A helix lying beside the exposed edge of a β-strand asks a binder to do two kinds of chemistry at once: pair with backbone amides, and cover hydrophobic side chains without leaving their polar neighbours unsatisfied. That was the problem posed to a nanobody by this site on the prevent-host-death protein from Thermotogales. Nothing was measured; every structure and outcome here came from computational prediction.

Target sequence: MKEYVEILKSVFDPIAVFIKDEEFIVVVKDERNLQQAIAELSNKINDDISLVVLSKEEYEKMSHEDLGEKIV

Starting nanobody: ELQLVESGGGLVQAGGSLTVSCAASGDTSNIYSMGWSRQAPGKERELVAEIFSDDSIYYADTVKGRFTISRDNAKNTLYLQMNSLKPEDTAMYYCAAWDKYGLHLYYAHWGQGTQVTVSG

A model of the two together, with the target as the first chain:
């Protein structure tokens, strides 16, 4: 969903966002303030969503082929 | 699957009080946060209050000092006690919850809402 992409960009300011099997995978620059980010998502999203949050370190250590389609 | 059902909305006079409730059912063992959002017609949804599994609580500035979020873990029920109600508090109030599975997976659930109308 394109509107969700813009929300995820604004809330997380991510390194990357992928979509796989109807889940958003968001790679964050750091994991501080995740509760604040979740509160901001609660403020902006009114649908059920599935979200995977990965750290930069985790992302750099894994194969990116399993993350699905890159959308950011 | 987690399901959320709100209740307790109604009509109340300005300055009055009202408590809305949200019953959680299904798999409640992985709840990371529960909260209340509200939306008036023609306006954007606003997060009102949220309580996290570590008992930290967020309140919007517009409701601080007037609203209290709480939960009863034995009943899997979230409450919002609203005091000193104003006409601008009129909105559909939605319960929301985030599940967290493991370190990385978050999933949001939403209820259908309960209407609160503040007259006067």
């Amino acid at each position: 969903m394109k509107e969700y992409v813009e929300i995820l960009k604004s809330v997380f300011d991510p390194i990357a966002v992928f979509i796989k099997d109807e889940e958003f995978i968001v790679v964050v620059k750091d994991e501080r303030n995740l509760q604040q980010a979740i509160a901001e998502l609660s403020n902006k999203i009114n649908d059920d969503i599935s979200l995977v949050v990965l750290s930069k370190e985790e992302y750099e250590k894994m194969s990116h082929e399993d993350l699905g389609e890159k959308i950011v | 699957e987690l399901q959320l059902v709100e209740s307790g909305g109604g009509l109340v006079q300005a300055g009055g009080s009202l408590t809305v409730s949200c019953a959680a059912s299904g798999d409640t063992s992985n709840i990371y946060s529960m909260g209340w959002s509200r939306q008036a017609p023609g306006k954007e949804r606003e997060l009102v209050a949220e309580i996290f599994s570590d008992d930290s609580i967020y309140y919007a500035d517009t409701v601080k000092g007037r609203f209290t979020i709480s939960r009863d873990n034995a009943k899997n029920t979230l409450y919002l006690q609203m005091n000193s109600l104003k006409p601008e508090d009129t909105a559909m109030y939605y319960c929301a919850a985030w599940d967290k599975y493991g370190l990385h997976l978050y999933y949001a659930h939403w209820g259908q809402g309960t209407q609160v109308t503040v007259s006067g």

The starting binder laid CDR3 along target strand I49–L54, while CDR1, CDR2 and the framework met target helix L34–K44. Each round made swaps in the current lead, the best binder up to that point.

Round 1 made H104→K, Y107→G and A108→P in CDR3. H104 had hydrogen-bonded to target V53 and E58 and touched L54, Y107 had rested on target I49 and S50, and A108 had paired with the I49 backbone. The variant outperformed the start in silico and became the current lead. The pose shifted: K104 formed a salt bridge with target E23, G107 took over the pairing with I49, and P108 grazed the adjoining target loop. CDR3 appeared to have slid by one residue into a better register, though no single swap could be credited.

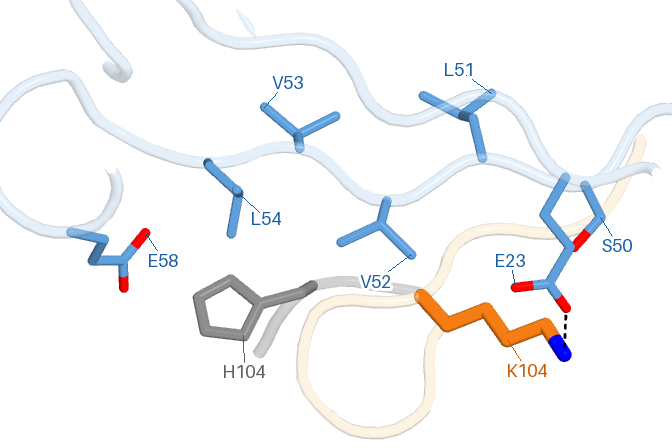
H104→K with target E23, S50–L54 and E58; close-ups show the old side chain in gray, the new in orange and the target in blue. Each close-up shows one of several predicted models, with close polar atoms joined by dashes; some don't hold up in repeat predictions, and the text doesn't count them.

Round 2 tried Y106→S, replacing a ring that now lay against target D48, I49 and S50 and hydrogen-bonded to D48. The swap was predicted to strengthen binding and was kept. Serine hydrogen-bonded to target S50, while binder L47 and E50 gained contacts on the helix. Removing the bulky ring may have let the nanobody settle closer.

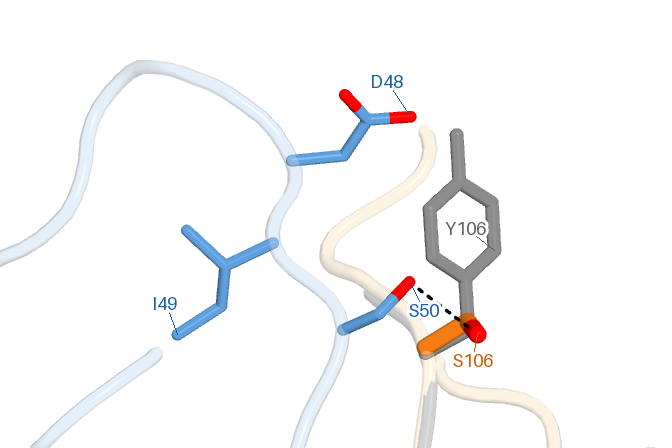
Y106→S beside target D48, I49 and S50.

Round 3 combined K104→R, L105→M and P108→V. K104 had bridged to target E23, L105 had nestled among target L34, I38 and L51, and P108 had leaned on target I45. The set underperformed in silico and was dropped. Arginine kept the salt bridge, but methionine held L51 only through the backbone, and valine left I45. Looser hydrophobic packing was a plausible cause.

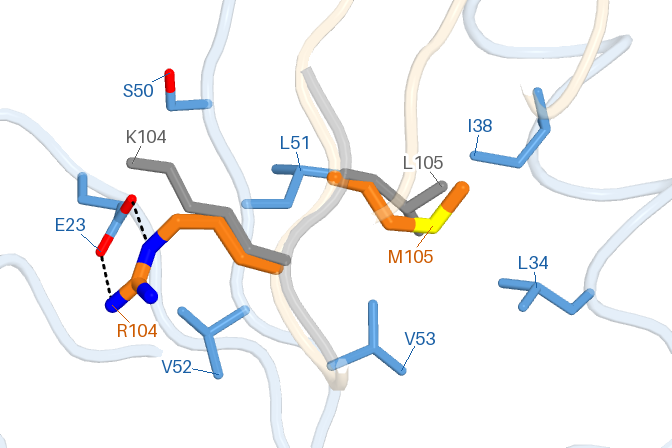
L105→M and K104→R with target E23, L34, I38 and S50–V53.

Round 4 brought F52→S in CDR2 together with W98→I and K104→V in CDR3. F52 had touched target Q35 and I38, and K104 target E23; W98 had covered target I38, L41, I49 and L51 and hydrogen-bonded to S42. Predicted binding weakened sharply, and no reliable complex emerged. Losing the indole that spanned helix and strand was a reasonable suspect, but it was not tested alone.

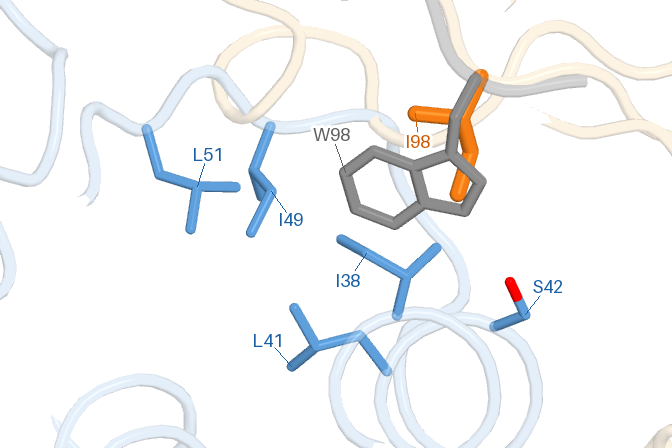
W98→I overlaid on the earlier pose, with target I38, L41, S42, I49 and L51.

Round 5 made K104→R, G107→N and P108→V, at residues that had engaged target E23, the I49 backbone and I45, respectively. The variant underperformed badly in silico. Its placement was too uncertain to read contacts from, but replacing both glycine and proline may have changed the shape that aligned CDR3 with the strand.

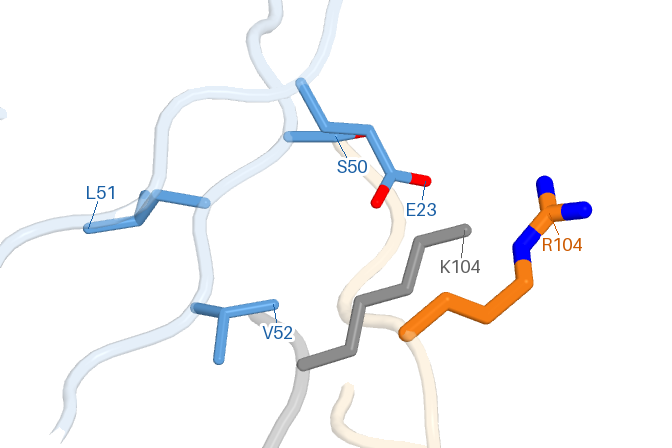
K104→R overlaid on the earlier pose, with target E23 and S50–V52.

Round 6 tested G107→Y alone, where glycine had paired with the backbone of target I49. This was predicted to weaken binding greatly, leaving no dependable pose. Tyrosine had occupied this position at the start, so the shifted register probably left no room for its ring.

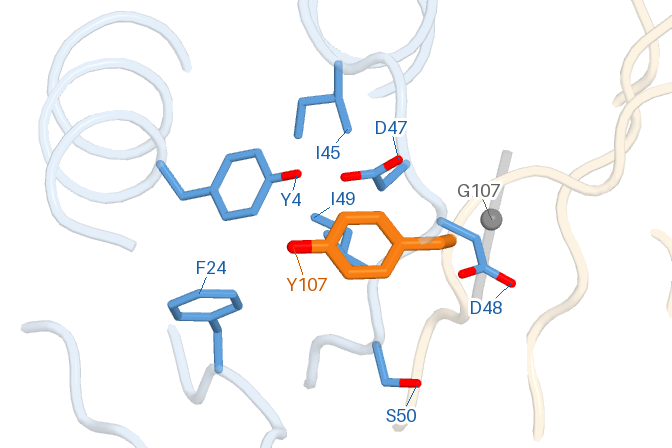
G107→Y overlaid on the earlier pose, with target Y4, F24, I45 and D47–S50.

Round 7 isolated F52→S, removing a ring from target Q35 and I38. Predicted binding was essentially unchanged, and the current lead stayed. Serine touched only Q35, while contacts along the helix rearranged, including a new hydrogen bond from binder S37 to target N43. These adjustments may have offset the lost packing.

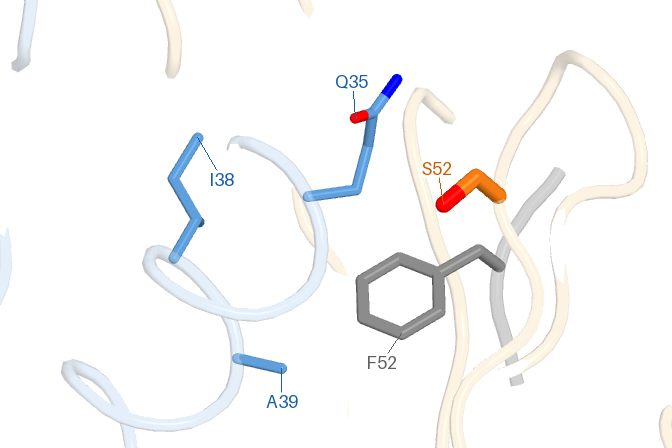
F52→S beside target Q35, I38 and A39.

Round 8 made D55→G and S56→K in CDR2, plus K104→R. D55 had lacked a steady partner, S56 had hydrogen-bonded to target Q35, and K104 had bridged to target E23. The trio outperformed the current lead in silico and replaced it. K56 lay against Q35, R104 kept the bridge and also reached target V52, and G55 still had no steady partner. Binder S106 lost its hydrogen bond to target S50. Extra packing or a more positive charge facing an acidic target may have helped, but the contributions were not separated.

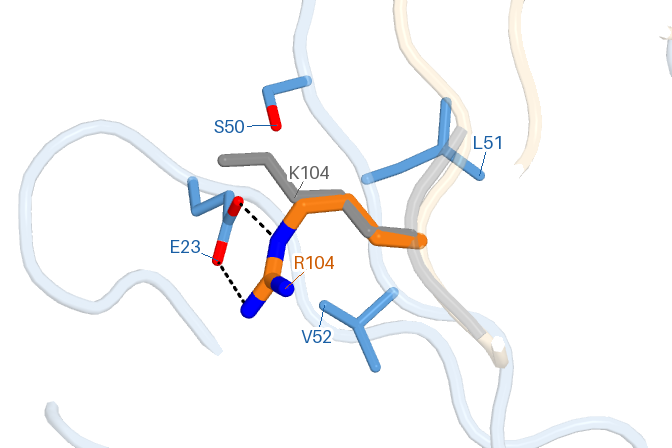
K104→R with target E23, S50, L51 and V52.

Round 9 combined F52→Y, L103→P and L105→G. F52 had covered target Q35 and I38, while the two CDR3 leucines had paired with the backbones of target V53 and L51, respectively. The variant underperformed by a wide margin in silico and could not be placed with confidence. Proline lacks an amide hydrogen and glycine offers no side chain to bury, so both strand pairing and packing probably suffered.

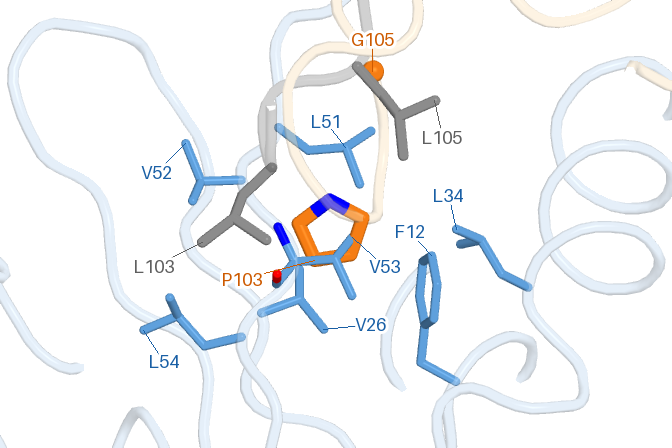
L105→G and L103→P overlaid on the earlier pose, with target F12, V26, L34 and L51–L54.

Round 10 tried L103→Y, R104→N and L105→I. The side chain of L103 had touched target E58, that of R104 target E23 and V52, and that of L105 target L34, I38 and L51. The variant ran about level in silico and was not adopted. Both backbone pairings survived, isoleucine kept leucine's partners, and tyrosine reached target L54 and hydrogen-bonded to E58. Those gains may have balanced the lost salt bridge.

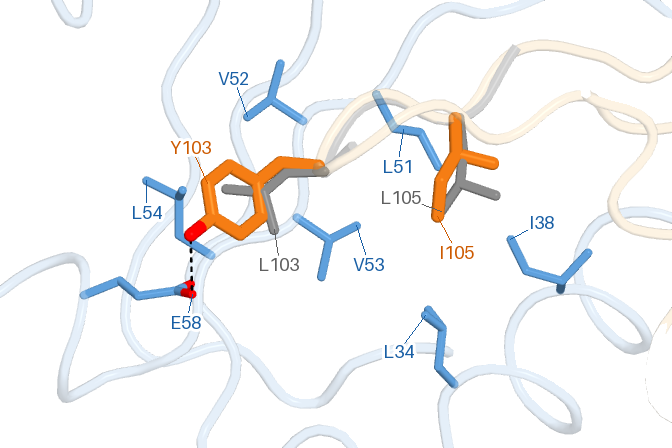
L105→I and L103→Y with target L34, I38, L51–L54 and E58.

Round 11 made K56→S, L103→P and R104→K, where the old residues had met target Q35, V53 and E58, and E23 and V52. The swaps were predicted to weaken binding severely. The binder moved, with S56 and K104 only brushing target K70 and D66, and P103 holding no steady contact. Because serine and lysine had served in earlier leads, proline's disruption of strand pairing was the likeliest cause.

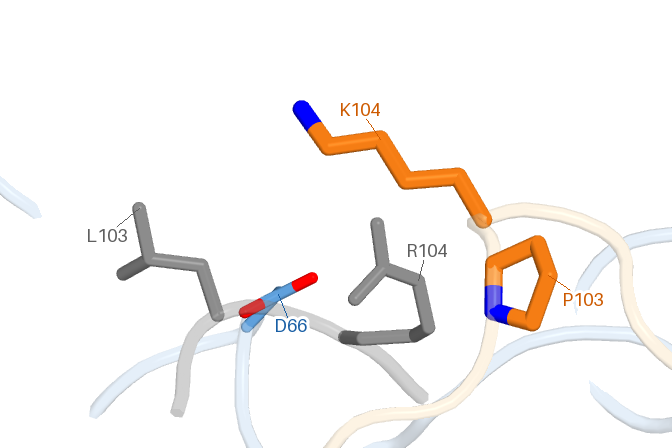
R104→K and L103→P with target D66, the old binder overlaid on the new pose.

Round 12 joined Y32→L in CDR1 with K100→F and S106→G in CDR3. Y32 had rested on target L34 and I38, whereas K100 had only skimmed L34, and S106 target I49 and S50. The variant underperformed heavily in silico. With no trustworthy pose, contacts could not show which swap was responsible.

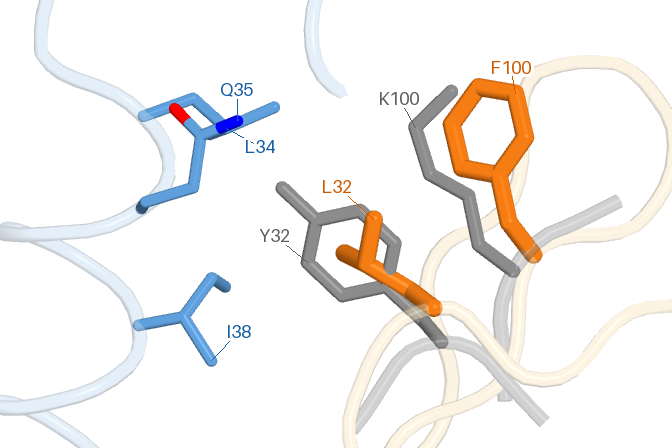
Y32→L and K100→F with target L34, Q35 and I38.

Round 13 took S106→G by itself, at a serine in slight contact with target I49 and S50. Predicted binding weakened steeply, and the binder found no convincing placement. Such faint contacts did not explain the loss; a second glycine beside binder G107 may have made the loop too flexible.

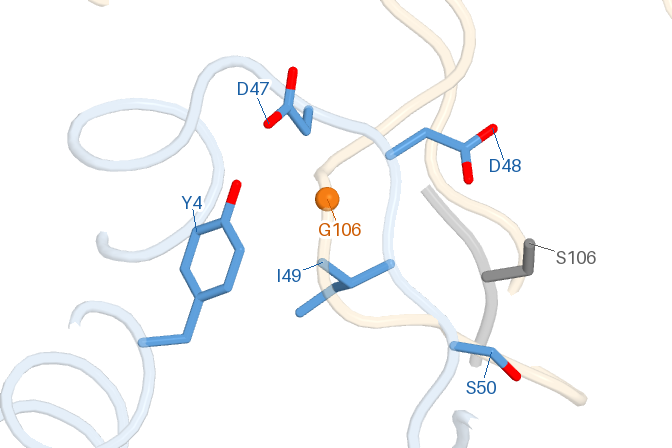
S106→G overlaid on the earlier pose, with target Y4 and D47–S50.

Round 14 combined F52→I, R104→E and S106→A. F52 had touched target Q35 and I38, R104 had bridged to target E23, and S106 had grazed the target strand. The set fell far behind the current lead in silico. E104 put a negative charge next to E23, binder I52 and Y32 were both off I38, and alanine remained in light contact. Charge repulsion probably contributed, along with poorer helix coverage.

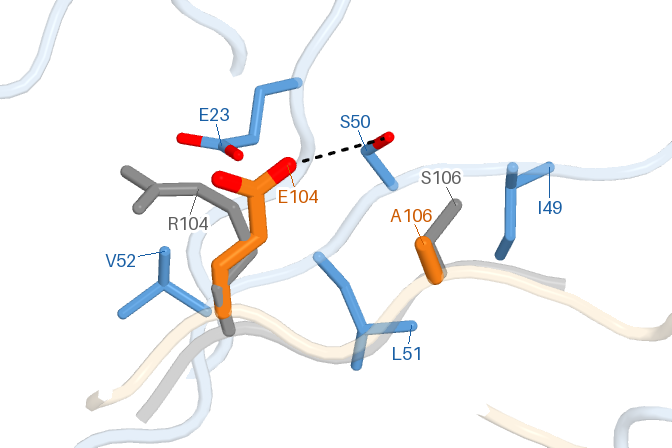
R104→E and S106→A with target E23 and I49–V52.

Round 15 tested P108→S, where the proline ring had sat against target I45. The swap was predicted to weaken binding greatly, and no credible pose remained. Proline likely supplied both a nonpolar contact and a backbone constraint that serine could not.

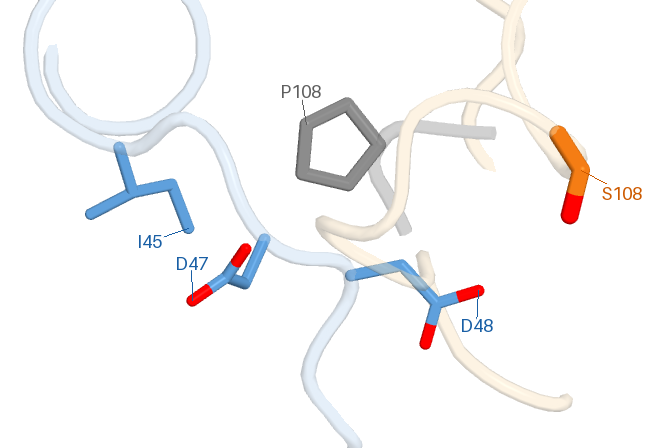
P108→S overlaid on the earlier pose, with target I45, D47 and D48.

Round 16 made Y32→F, F52→H and D54→N along the target helix. Y32 had covered target L34 and I38, F52 had covered target Q35 and I38, and D54 had hydrogen-bonded to Q35. The variant underperformed substantially in silico. F32 kept only I38, H52 kept only Q35, and N54 had no steady partner; binder L47 and E50 also lost their hydrogen bonds to target N43 and S42. Several small losses apparently outweighed new framework bonds to N43.

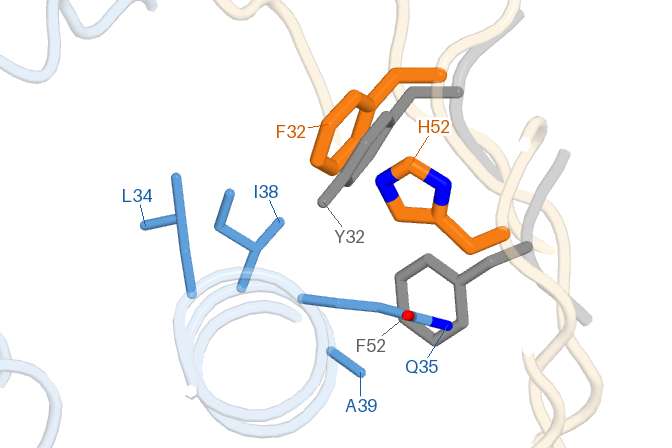
Y32→F and F52→H with target L34, Q35, I38 and A39.

Round 17 tried Y32→L alone, taking the ring away from target L34 and I38. Binding was predicted to be much weaker. The nanobody adopted a different pose, with leucine touching L34 but not I38, which suggested that tyrosine's reach helped to orient the binder on the helix.

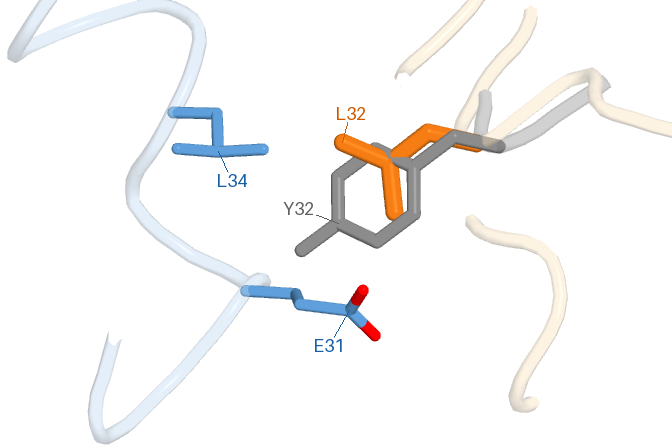
Y32→L with target E31 and L34, the old binder overlaid on the new pose.

The best design was the lead from round 8, carrying D55→G, S56→K, H104→R, Y106→S, Y107→G and A108→P. It far outperformed the start in silico, and its interface was predicted with confidence.

Final nanobody: ELQLVESGGGLVQAGGSLTVSCAASGDTSNIYSMGWSRQAPGKERELVAEIFSDGKIYYADTVKGRFTISRDNAKNTLYLQMNSLKPEDTAMYYCAAWDKYGLRLSGPHWGQGTQVTVSG

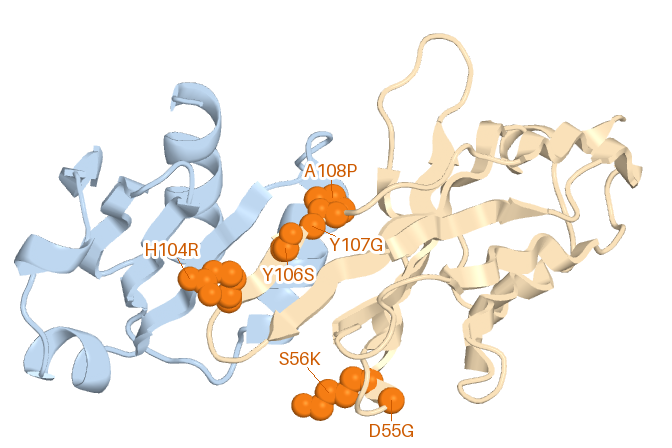
The final complex, with the target in pale blue, the binder in pale orange and side chains that differ from the start as orange spheres.

Overall, the predictions favored a CDR3 paired along the target strand, with binder positions 103, 105 and 107 bonded to the backbones of target V53, L51 and I49. Leucine suited 103 and 105, and tyrosine and isoleucine, respectively, were tolerated in one combination. A positive side chain at 104, arginine in the best design, matched target E23. Serine, glycine and proline were favored at 106–108, probably as much for loop shape as for contact.

On the helix side, the favored binder had W98 over the hydrophobic patch between helix and strand, and Y32 across target L34 and I38. Binder D54, E50 and the L47 backbone supplied hydrogen bonds to target Q35, S42 and N43, while the ring at binder 52 was dispensable. The predictions argued against leucine at 32, glycine at 106, tyrosine at 107 in the shifted register and serine at 108. From combined swaps only, they also cautioned against proline at 103, an acid at 104, glycine at 105 and giving up W98.